# Side-chain swaps in a nanobody modelled against a Cytophagales toxin

The target was a toxin from Cytophagales, with the sequence: MTKYEMTKRAARDIEDIWDYTVSEWSLNQAEKYTDGLFWCFDSIADGGIEGKPVDHVRPGYKKASYGKHLIFFRVAVSGVIEIIRVLHSSMDIKSRLRDEH

The starting nanobody, numbered sequentially along its chain, was: EVQLVESGGGVVQPGGSLRLSCAASGFTFSDGLSYWYRQAAGIERELIAYISSSGKTSYVDSVKGRFTISRDNSENTMYLQMNSLRAEDTGLYYCARWRFPTRGSDDPDSDYKHWGQGTLVTVSS

Backbone model:
Amino acid sequence: MTKYEMTKRAARDIEDIWDYTVSEWSLNQAEKYTDGLFWCFDSIADGGIEGKPVDHVRPGYKKASYGKHLIFFRVAVSGVIEIIRVLHSSMDIKSRLRDEH
Amino acid sequence: EVQLVESGGGVVQPGGSLRLSCAASGFTFSDGLSYWYRQAAGIERELIAYISSSGKTSYVDSVKGRFTISRDNSENTMYLQMNSLRAEDTGLYYCARWRFPTRGSDDPDSDYKHWGQGTLVTVSS
């Protein structure tokens, strides 16, 4: 049973992070970073990471940090955790989350 | 259903060459990120090579210059050409693809990394 799901845009965010990390560092570093990111998704789904509300940006959304990135998520109507976006902490968060419309 | 089937493994002397193949069904290699991993006895599976949807490649230092990952889009097949093989290259070789659990995905039980069954490469004198 899937413990969580993600938007197509979140999947694209992760692929972009992979490509950037491989191009800037190494294949091993990119894999290690990405494994940690997915560990965070599992921990969010299991309740090990609660996240912080970001209702001022989008009602019902929460965020968690991993490395240089912020993981934005919510509880979907099905009750399953949904990973909405994975954004670099230096990005304009409000603008990027509005684009999710 | 996504399936990955490796082939081409065998026994080879040090300095020899092998070409591994990975046939895919249920997805197209050119649509995503594809990988080769290997696993020696007593060691965790390690990533060794990567090819992007656009054909860009990257390798770990231990195989760089000796191994070449490639893809034939018309056959939906990925390859690993292994030259100048060494004893430490012995192990099971897996092709792999990353898949994310997006809404509508029908693969709820899998890790985001998907592998084949592996093909055994033995480098011995």

All structures and effects reported here were computed by structure prediction and interface scoring, not measured.

## CDR3 and the target's N-terminal strand

The first candidate changed binder threonine 102 to isoleucine and tyrosine 112 to arginine, and ranked level with the start. Ile102 rested against target Lys8, while binder Arg103 gained a backbone hydrogen bond to target Met6. Arg112 exchanged the tyrosine's hydrogen bond to target Asp35 for a salt bridge with Asp42. Gains and losses may have cancelled, and neither swap was kept.

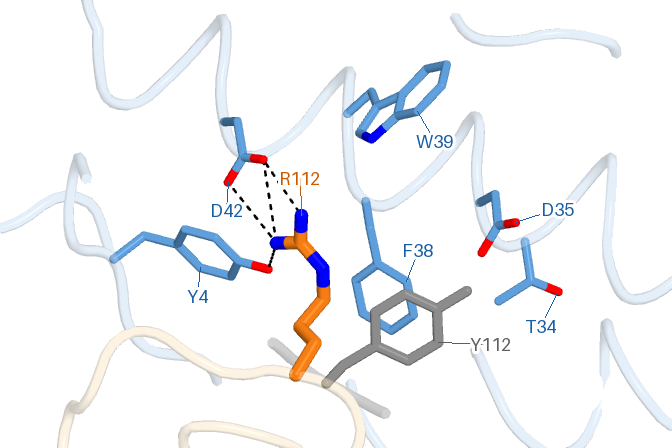
Tyrosine 112 to arginine near target Asp35, Phe38 and Asp42, with the old side chain gray, the new one orange and target residues blue. In every panel, a dashed line is a polar contact in that particular model; some don't hold up in repeat predictions, and the text doesn't count them.

Pairing proline 101 to lysine with threonine 102 to isoleucine gave higher predicted affinity. Lys101 retained the proline's backbone hydrogen bond to target Met6, binder Arg103 added its own, and Ile102 again met target Lys8. Removing the rigid proline may have helped the loop lie along the target strand, although Arg103 had also made that bond with proline present. This became the best design so far.

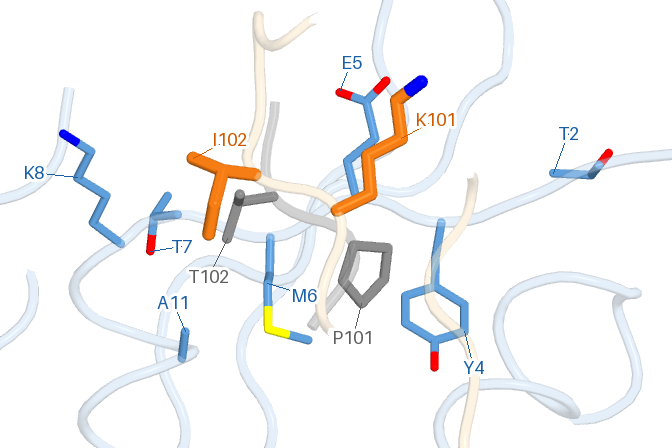
Proline 101 to lysine and threonine 102 to isoleucine, beside target Glu5, Met6 and Lys8.

## The surface around target Trp18 and Phe38

The next candidate combined tryptophan 98 to serine, phenylalanine 100 to tyrosine, serine 110 to tyrosine and tyrosine 112 to leucine, and ranked lower. Trp98 had covered target Ile14, Thr34, Phe38 and Phe41, whereas serine made no lasting contact. Tyr110 lost hold of target Tyr4, and Leu112 gave up the hydrogen bonds to target Asp35. Any of these losses could have contributed.

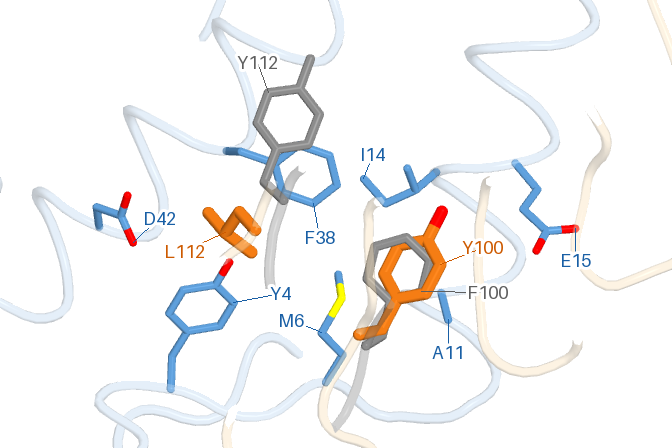
Phenylalanine 100 to tyrosine and tyrosine 112 to leucine, with target Tyr4, Met6, Ala11 and Phe38.

Swapping serine 53 to isoleucine, phenylalanine 100 to tryptophan and tyrosine 112 to arginine lowered predicted affinity. The nonpolar Ile53 could not replace serine's hydrogen bond to target Glu15, though binder Ser54 supplied one. Trp100 touched target Phe38 instead of Ile14, and Arg112 again left target Asp35 for Asp42. The new salt bridge evidently did not offset the other changes.

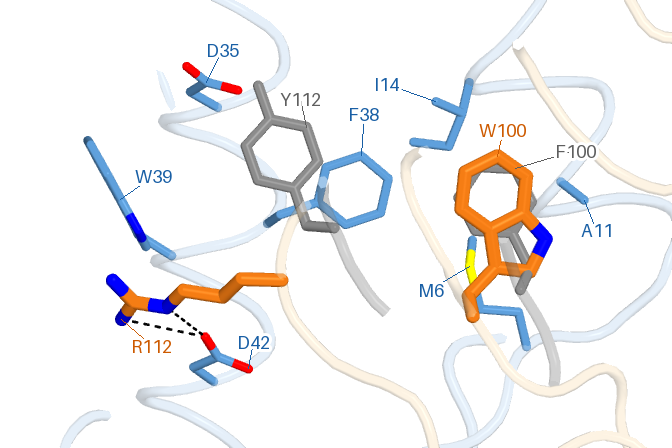
Phenylalanine 100 to tryptophan and tyrosine 112 to arginine, with target Ile14, Asp35, Phe38 and Asp42.

With leucine 33 to valine, tyrosine 35 to phenylalanine, isoleucine 102 to threonine and tyrosine 112 to leucine, the ranking was essentially unchanged. Binder Phe35 still lay against target Trp18, suggesting that this contact needed no hydroxyl. Val33 lost target Trp18, Thr102 lost target Lys8, and Leu112 lost target Asp35. The contacts did not explain why this was tolerated, and the swaps were not retained.

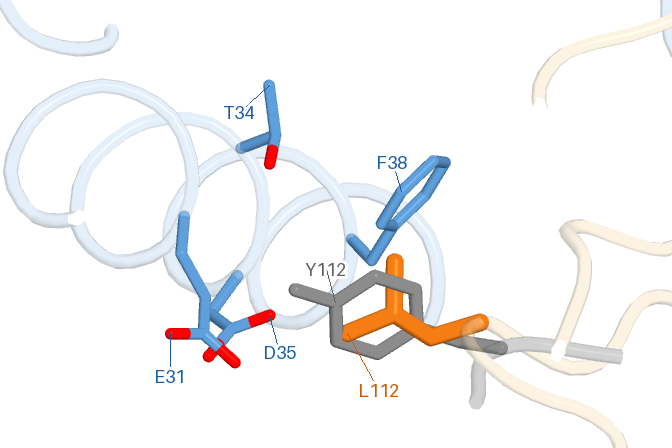
Tyrosine 112 to leucine, beside target Thr34, Asp35 and Phe38.

A candidate carrying tyrosine 50 to phenylalanine, serine 52 to glycine, serine 53 to arginine and tyrosine 59 to aspartate roughly tied with the best design so far, which stayed in place. Phe50 preserved the ring's contacts with target Trp18 and Leu27 but lacked the hydroxyl that had bonded to Asp19. Arg53 formed salt bridges with target Glu15 and Asp16, a gain perhaps offset by repulsion from target Arg12.

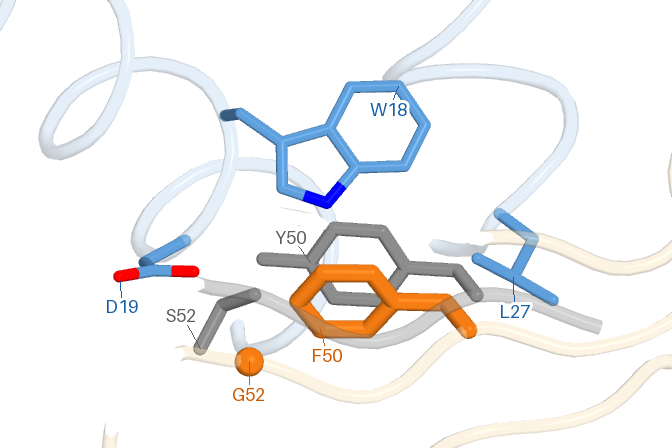
Tyrosine 50 to phenylalanine and serine 52 to glycine, with target Trp18, Asp19 and Leu27.

Changing leucine 33 to phenylalanine, tyrosine 59 to leucine and tyrosine 112 to asparagine produced a lower ranking. Phe33 kept contact with target Glu15 but not Trp18, and position 59 remained peripheral. The short Asn112 only grazed target Tyr4, where tyrosine had engaged Asp35 and Phe38. Poorer coverage of the target's aromatic side chains was a possible cause.

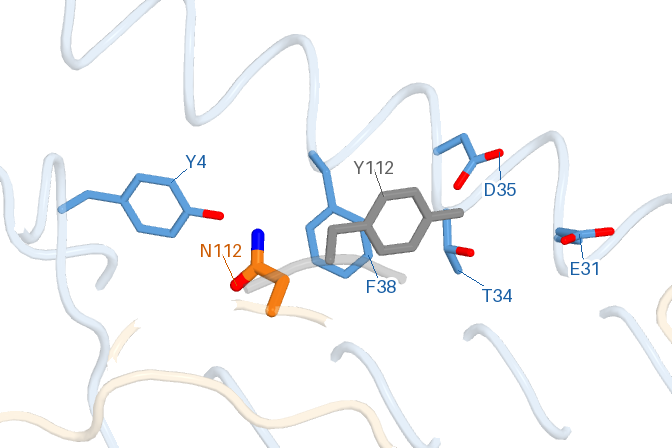
Tyrosine 112 to asparagine, with target Tyr4, Asp35 and Phe38.

After the swaps tryptophan 98 to phenylalanine, phenylalanine 100 to leucine and aspartate 109 to valine, predicted affinity was lower. Phe98 met target Trp18 and Thr34 but no longer Ile14, Phe38 or Phe41. Leu100 stayed on target Met6 and Ala11 and exchanged Ile14 for Phe38, while Val109 lost the aspartate's contact with target Lys3. The cost could not be assigned to one swap.

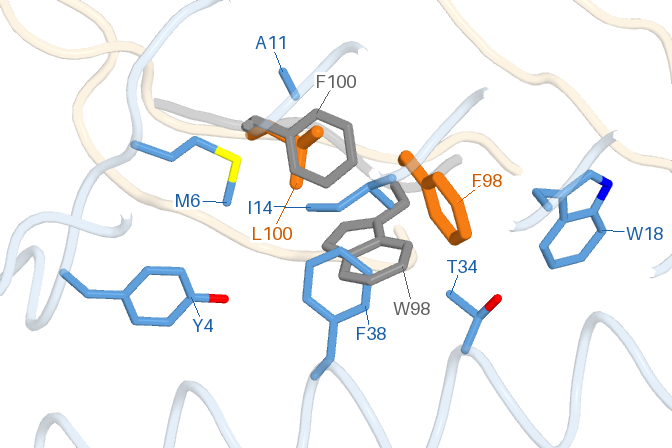
Tryptophan 98 to phenylalanine and phenylalanine 100 to leucine, among target Met6, Ile14, Trp18 and Phe38.

Serine 53 to asparagine, lysine 101 to arginine and tyrosine 112 to methionine together ranked lower. Asn53 and Arg101 maintained hydrogen bonding to target Glu15 and Met6, respectively. Met112 touched target Phe38 without bonding to Asp35. That loss may have mattered, although an earlier candidate with Leu112 had absorbed it without penalty.

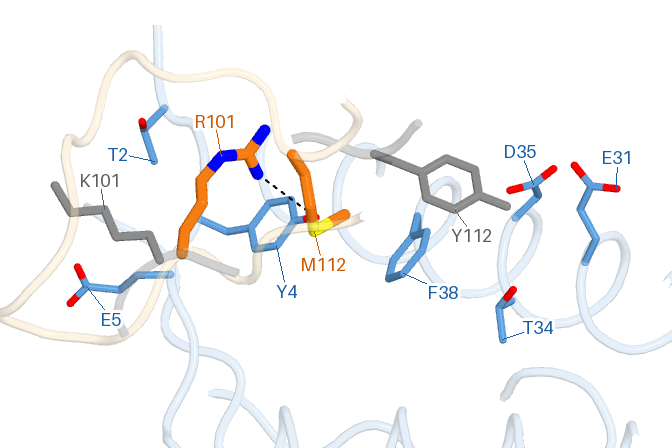
Lysine 101 to arginine and tyrosine 112 to methionine, with target Thr2, Glu5, Asp35 and Phe38.

## The three CDRs and the target's acidic helix face

The following candidate introduced aspartate 31 to tyrosine, serine 53 to threonine, lysine 56 to arginine and phenylalanine 100 to leucine, and ranked higher. Binder Asp31 had made no stable contact, but tyrosine lay against target Met6 and Ala11 and hydrogen-bonded to Glu15 and the Ala11 backbone. Where Lys56 had merely brushed target Asp19, arginine formed salt bridges with Glu15, Asp16 and Asp19; its broad, positively charged guanidinium group plausibly suited this acidic cluster. Thr53 lost the serine's bond to target Glu15, and Leu100 met target Met6 and Phe38. All four swaps were carried forward, their separate contributions unresolved.

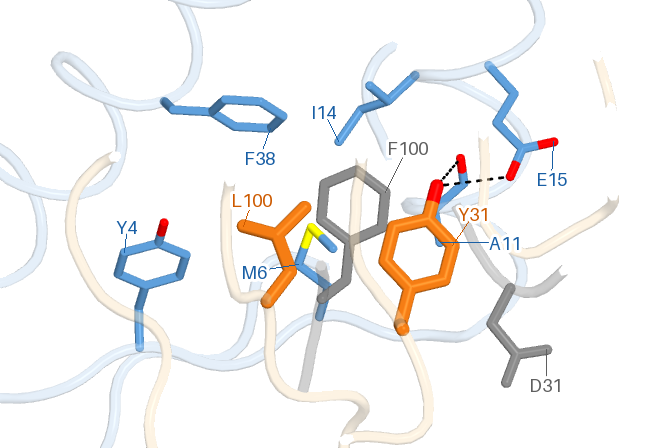
Phenylalanine 100 to leucine and aspartate 31 to tyrosine, with target Met6, Ala11, Glu15 and Phe38.

Serine 54 to histidine with tryptophan 98 to valine ranked below the new best design so far. His54 kept the hydrogen bond to target Glu15. Val98 retained target Phe38 but lost the tryptophan's contacts with Asp35 and Trp39, and binder Tyr31 no longer lay against target Met6 and Ala11. The cost may therefore have extended beyond the swapped positions.

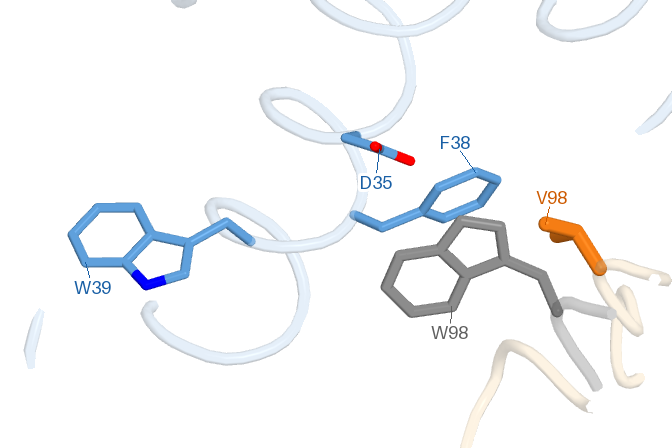
Tryptophan 98 to valine, beside target Asp35, Phe38 and Trp39.

When arginine 56 to lysine, lysine 101 to proline and isoleucine 102 to threonine were combined, predicted affinity was far lower. The nanobody shifted on the target. Lys56 made none of arginine's salt bridges despite its equal charge, and Thr102 only skimmed target Lys8, although Pro101 kept the backbone bond to target Met6. Loosening the helix and strand contacts together probably explained the size of the drop.

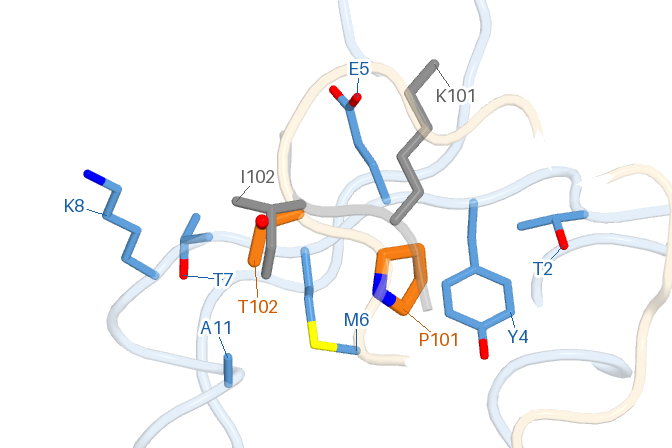
Lysine 101 to proline and isoleucine 102 to threonine, along target Tyr4, Glu5, Met6 and Lys8.

The candidate with tyrosine 31 to arginine and serine 58 to lysine ranked much lower. Arg31 scarcely reached target Glu15 and reproduced none of the tyrosine's packing. Lys58 replaced serine's hydrogen bond to target Trp18 with bonds to the backbone of Val22 and Trp25, and the binder changed position. Extra positive charge alone was apparently insufficient on this acidic surface.

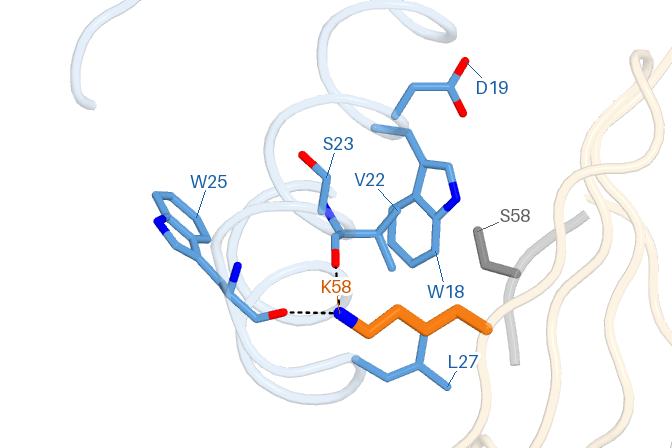
Serine 58 to lysine, with target Trp18, Val22, Trp25 and Leu27.

Swapping tyrosine 31 to leucine, threonine 53 to leucine and serine 110 to aspartate gave lower predicted affinity. Leu31 had no persistent partner, Leu53 stayed marginal, and Asp110 lost serine's packing and hydrogen bond with target Tyr4. The result was consistent with position 31 benefiting from both a ring and a hydroxyl, though it did not isolate that effect.

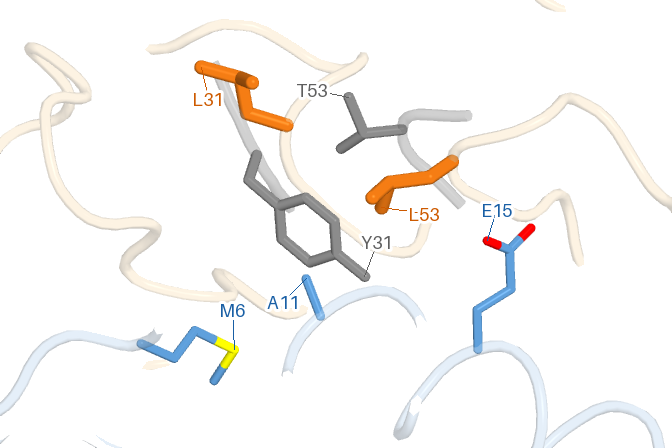
Tyrosine 31 to leucine and threonine 53 to leucine, near target Met6, Ala11 and Glu15.

Leucine 33 to methionine, tryptophan 98 to glutamine and aspartate 111 to serine together gave higher predicted affinity. Leu33 had by now touched only target Phe38, whereas the longer, flexible methionine spanned Glu15, Trp18 and Phe38. Binder Thr53 gained hydrogen bonds to target Glu15, and position 111 stayed out of contact. Gln98 met only target Phe38, as valine had, so the gain may have arisen elsewhere. This became the best design so far.

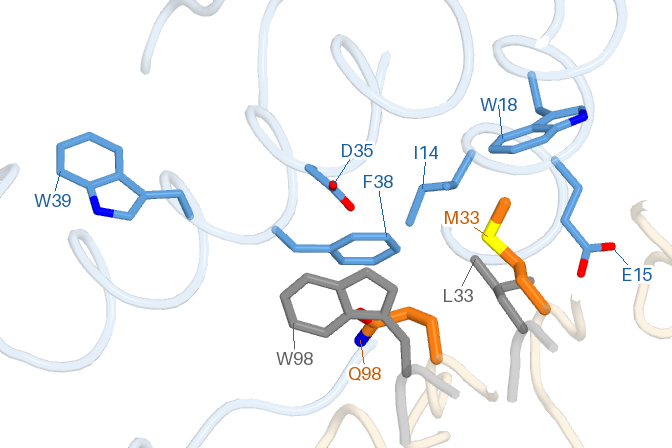
Leucine 33 to methionine and tryptophan 98 to glutamine, with target Glu15, Trp18, Asp35 and Phe38.

## CDR2 and the contact with target Glu82

With glycine 32 to alanine, serine 52 to leucine and arginine 103 to lysine, the design ranked far lower. Lys103 kept the backbone bond to target Met6 but lost arginine's salt bridge with target Glu82 and its bond to the backbone of target His101. The bulkier Leu52 reached target Trp18, possibly displacing binder Ser58, whose hydrogen bond to that residue disappeared. Ala32 made no lasting contact, and binder Met33 lost target Phe38.

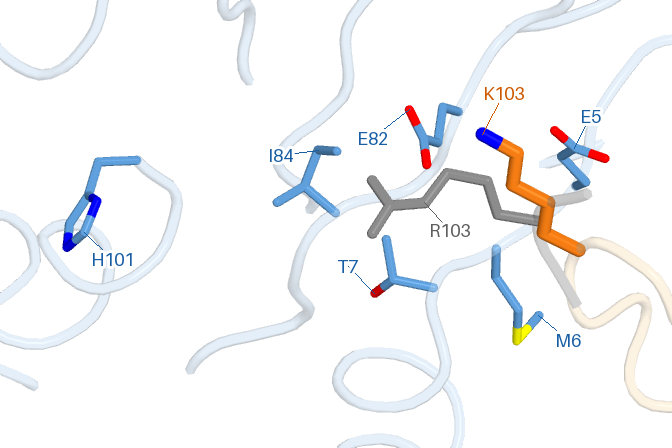
Arginine 103 to lysine, beside target Glu5, Met6, Glu82 and His101.

Another candidate joined serine 52 to threonine, arginine 56 to valine, serine 58 to aspartate and arginine 103 to lysine, and its predicted affinity was much lower. Val56 forfeited the salt bridges with target Asp16 and Asp19, while Asp58 lost the bond to target Trp18 and brought negative charge toward an acidic helix. Thr52 still touched target Glu15, and Lys103 this time paired with target Glu82, making positions 56 and 58 the likelier causes.

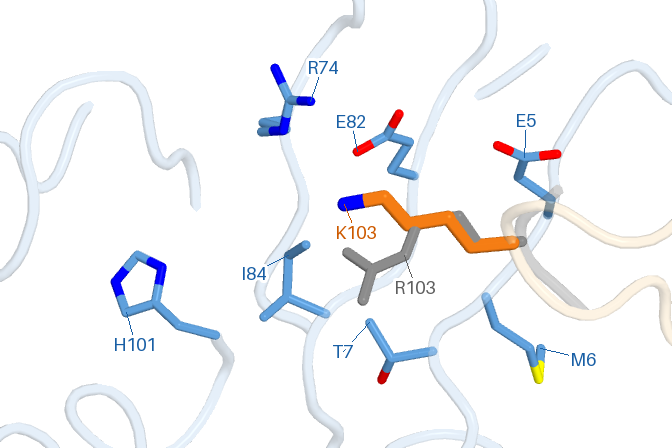
Arginine 103 to lysine, with target Glu5, Met6, Arg74 and Glu82.

## The interface as a whole

The best design overall, which ranked far above the start and had a confidently predicted interface, was: EVQLVESGGGVVQPGGSLRLSCAASGFTFSYGMSYWYRQAAGIERELIAYISTSGRTSYVDSVKGRFTISRDNSENTMYLQMNSLRAEDTGLYYCARQRLKIRGSDDPDSSYKHWGQGTLVTVSS

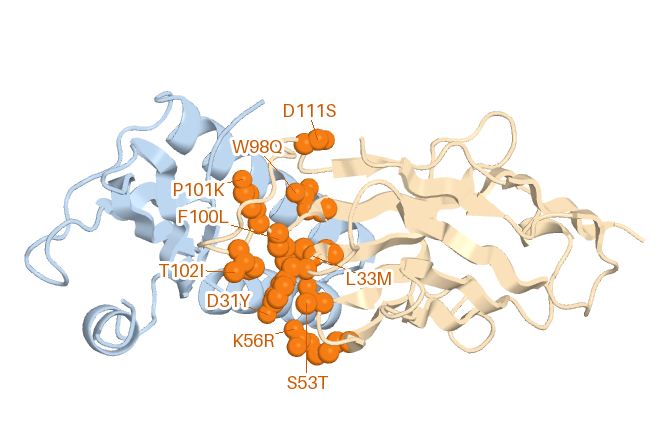
The final complex, with the target pale blue, the binder pale orange and side chains that differ from the start as orange spheres.

Its new residues were Tyr31, Met33, Thr53, Arg56, Gln98, Leu100, Lys101, Ile102 and Ser111. Because swaps always came in groups, individual preferences remained inferences.

Along the target's N-terminal strand, the predictions favored binder Lys101, Ile102 and Arg103, which together supplied backbone bonds to target Met6, nonpolar contact with Lys8 and a salt bridge with Glu82. On the acidic helix they favored arginine at binder position 56, tyrosine at 31 and small hydroxyl-bearing residues at 52, 53 and 58. Over target Met6, Trp18 and Phe38, they favored the flexible hydrophobic side chains of binder Met33 and Leu100, supported by Tyr35, Leu47 and Tyr50. Binder Tyr37 and Lys113 provided polar partners for target Glu31 and Asp35.

The predictions argued against shortening Arg56, placing charge at 58 or bulk at 52, and replacing Tyr31. No candidate lacking Tyr112 ranked higher, and glutamine was the only replacement for Trp98 found in a higher-ranking candidate. Overall, they favored backbone pairing with the strand, close nonpolar packing, and arginines placed within reach of the target's carboxylates.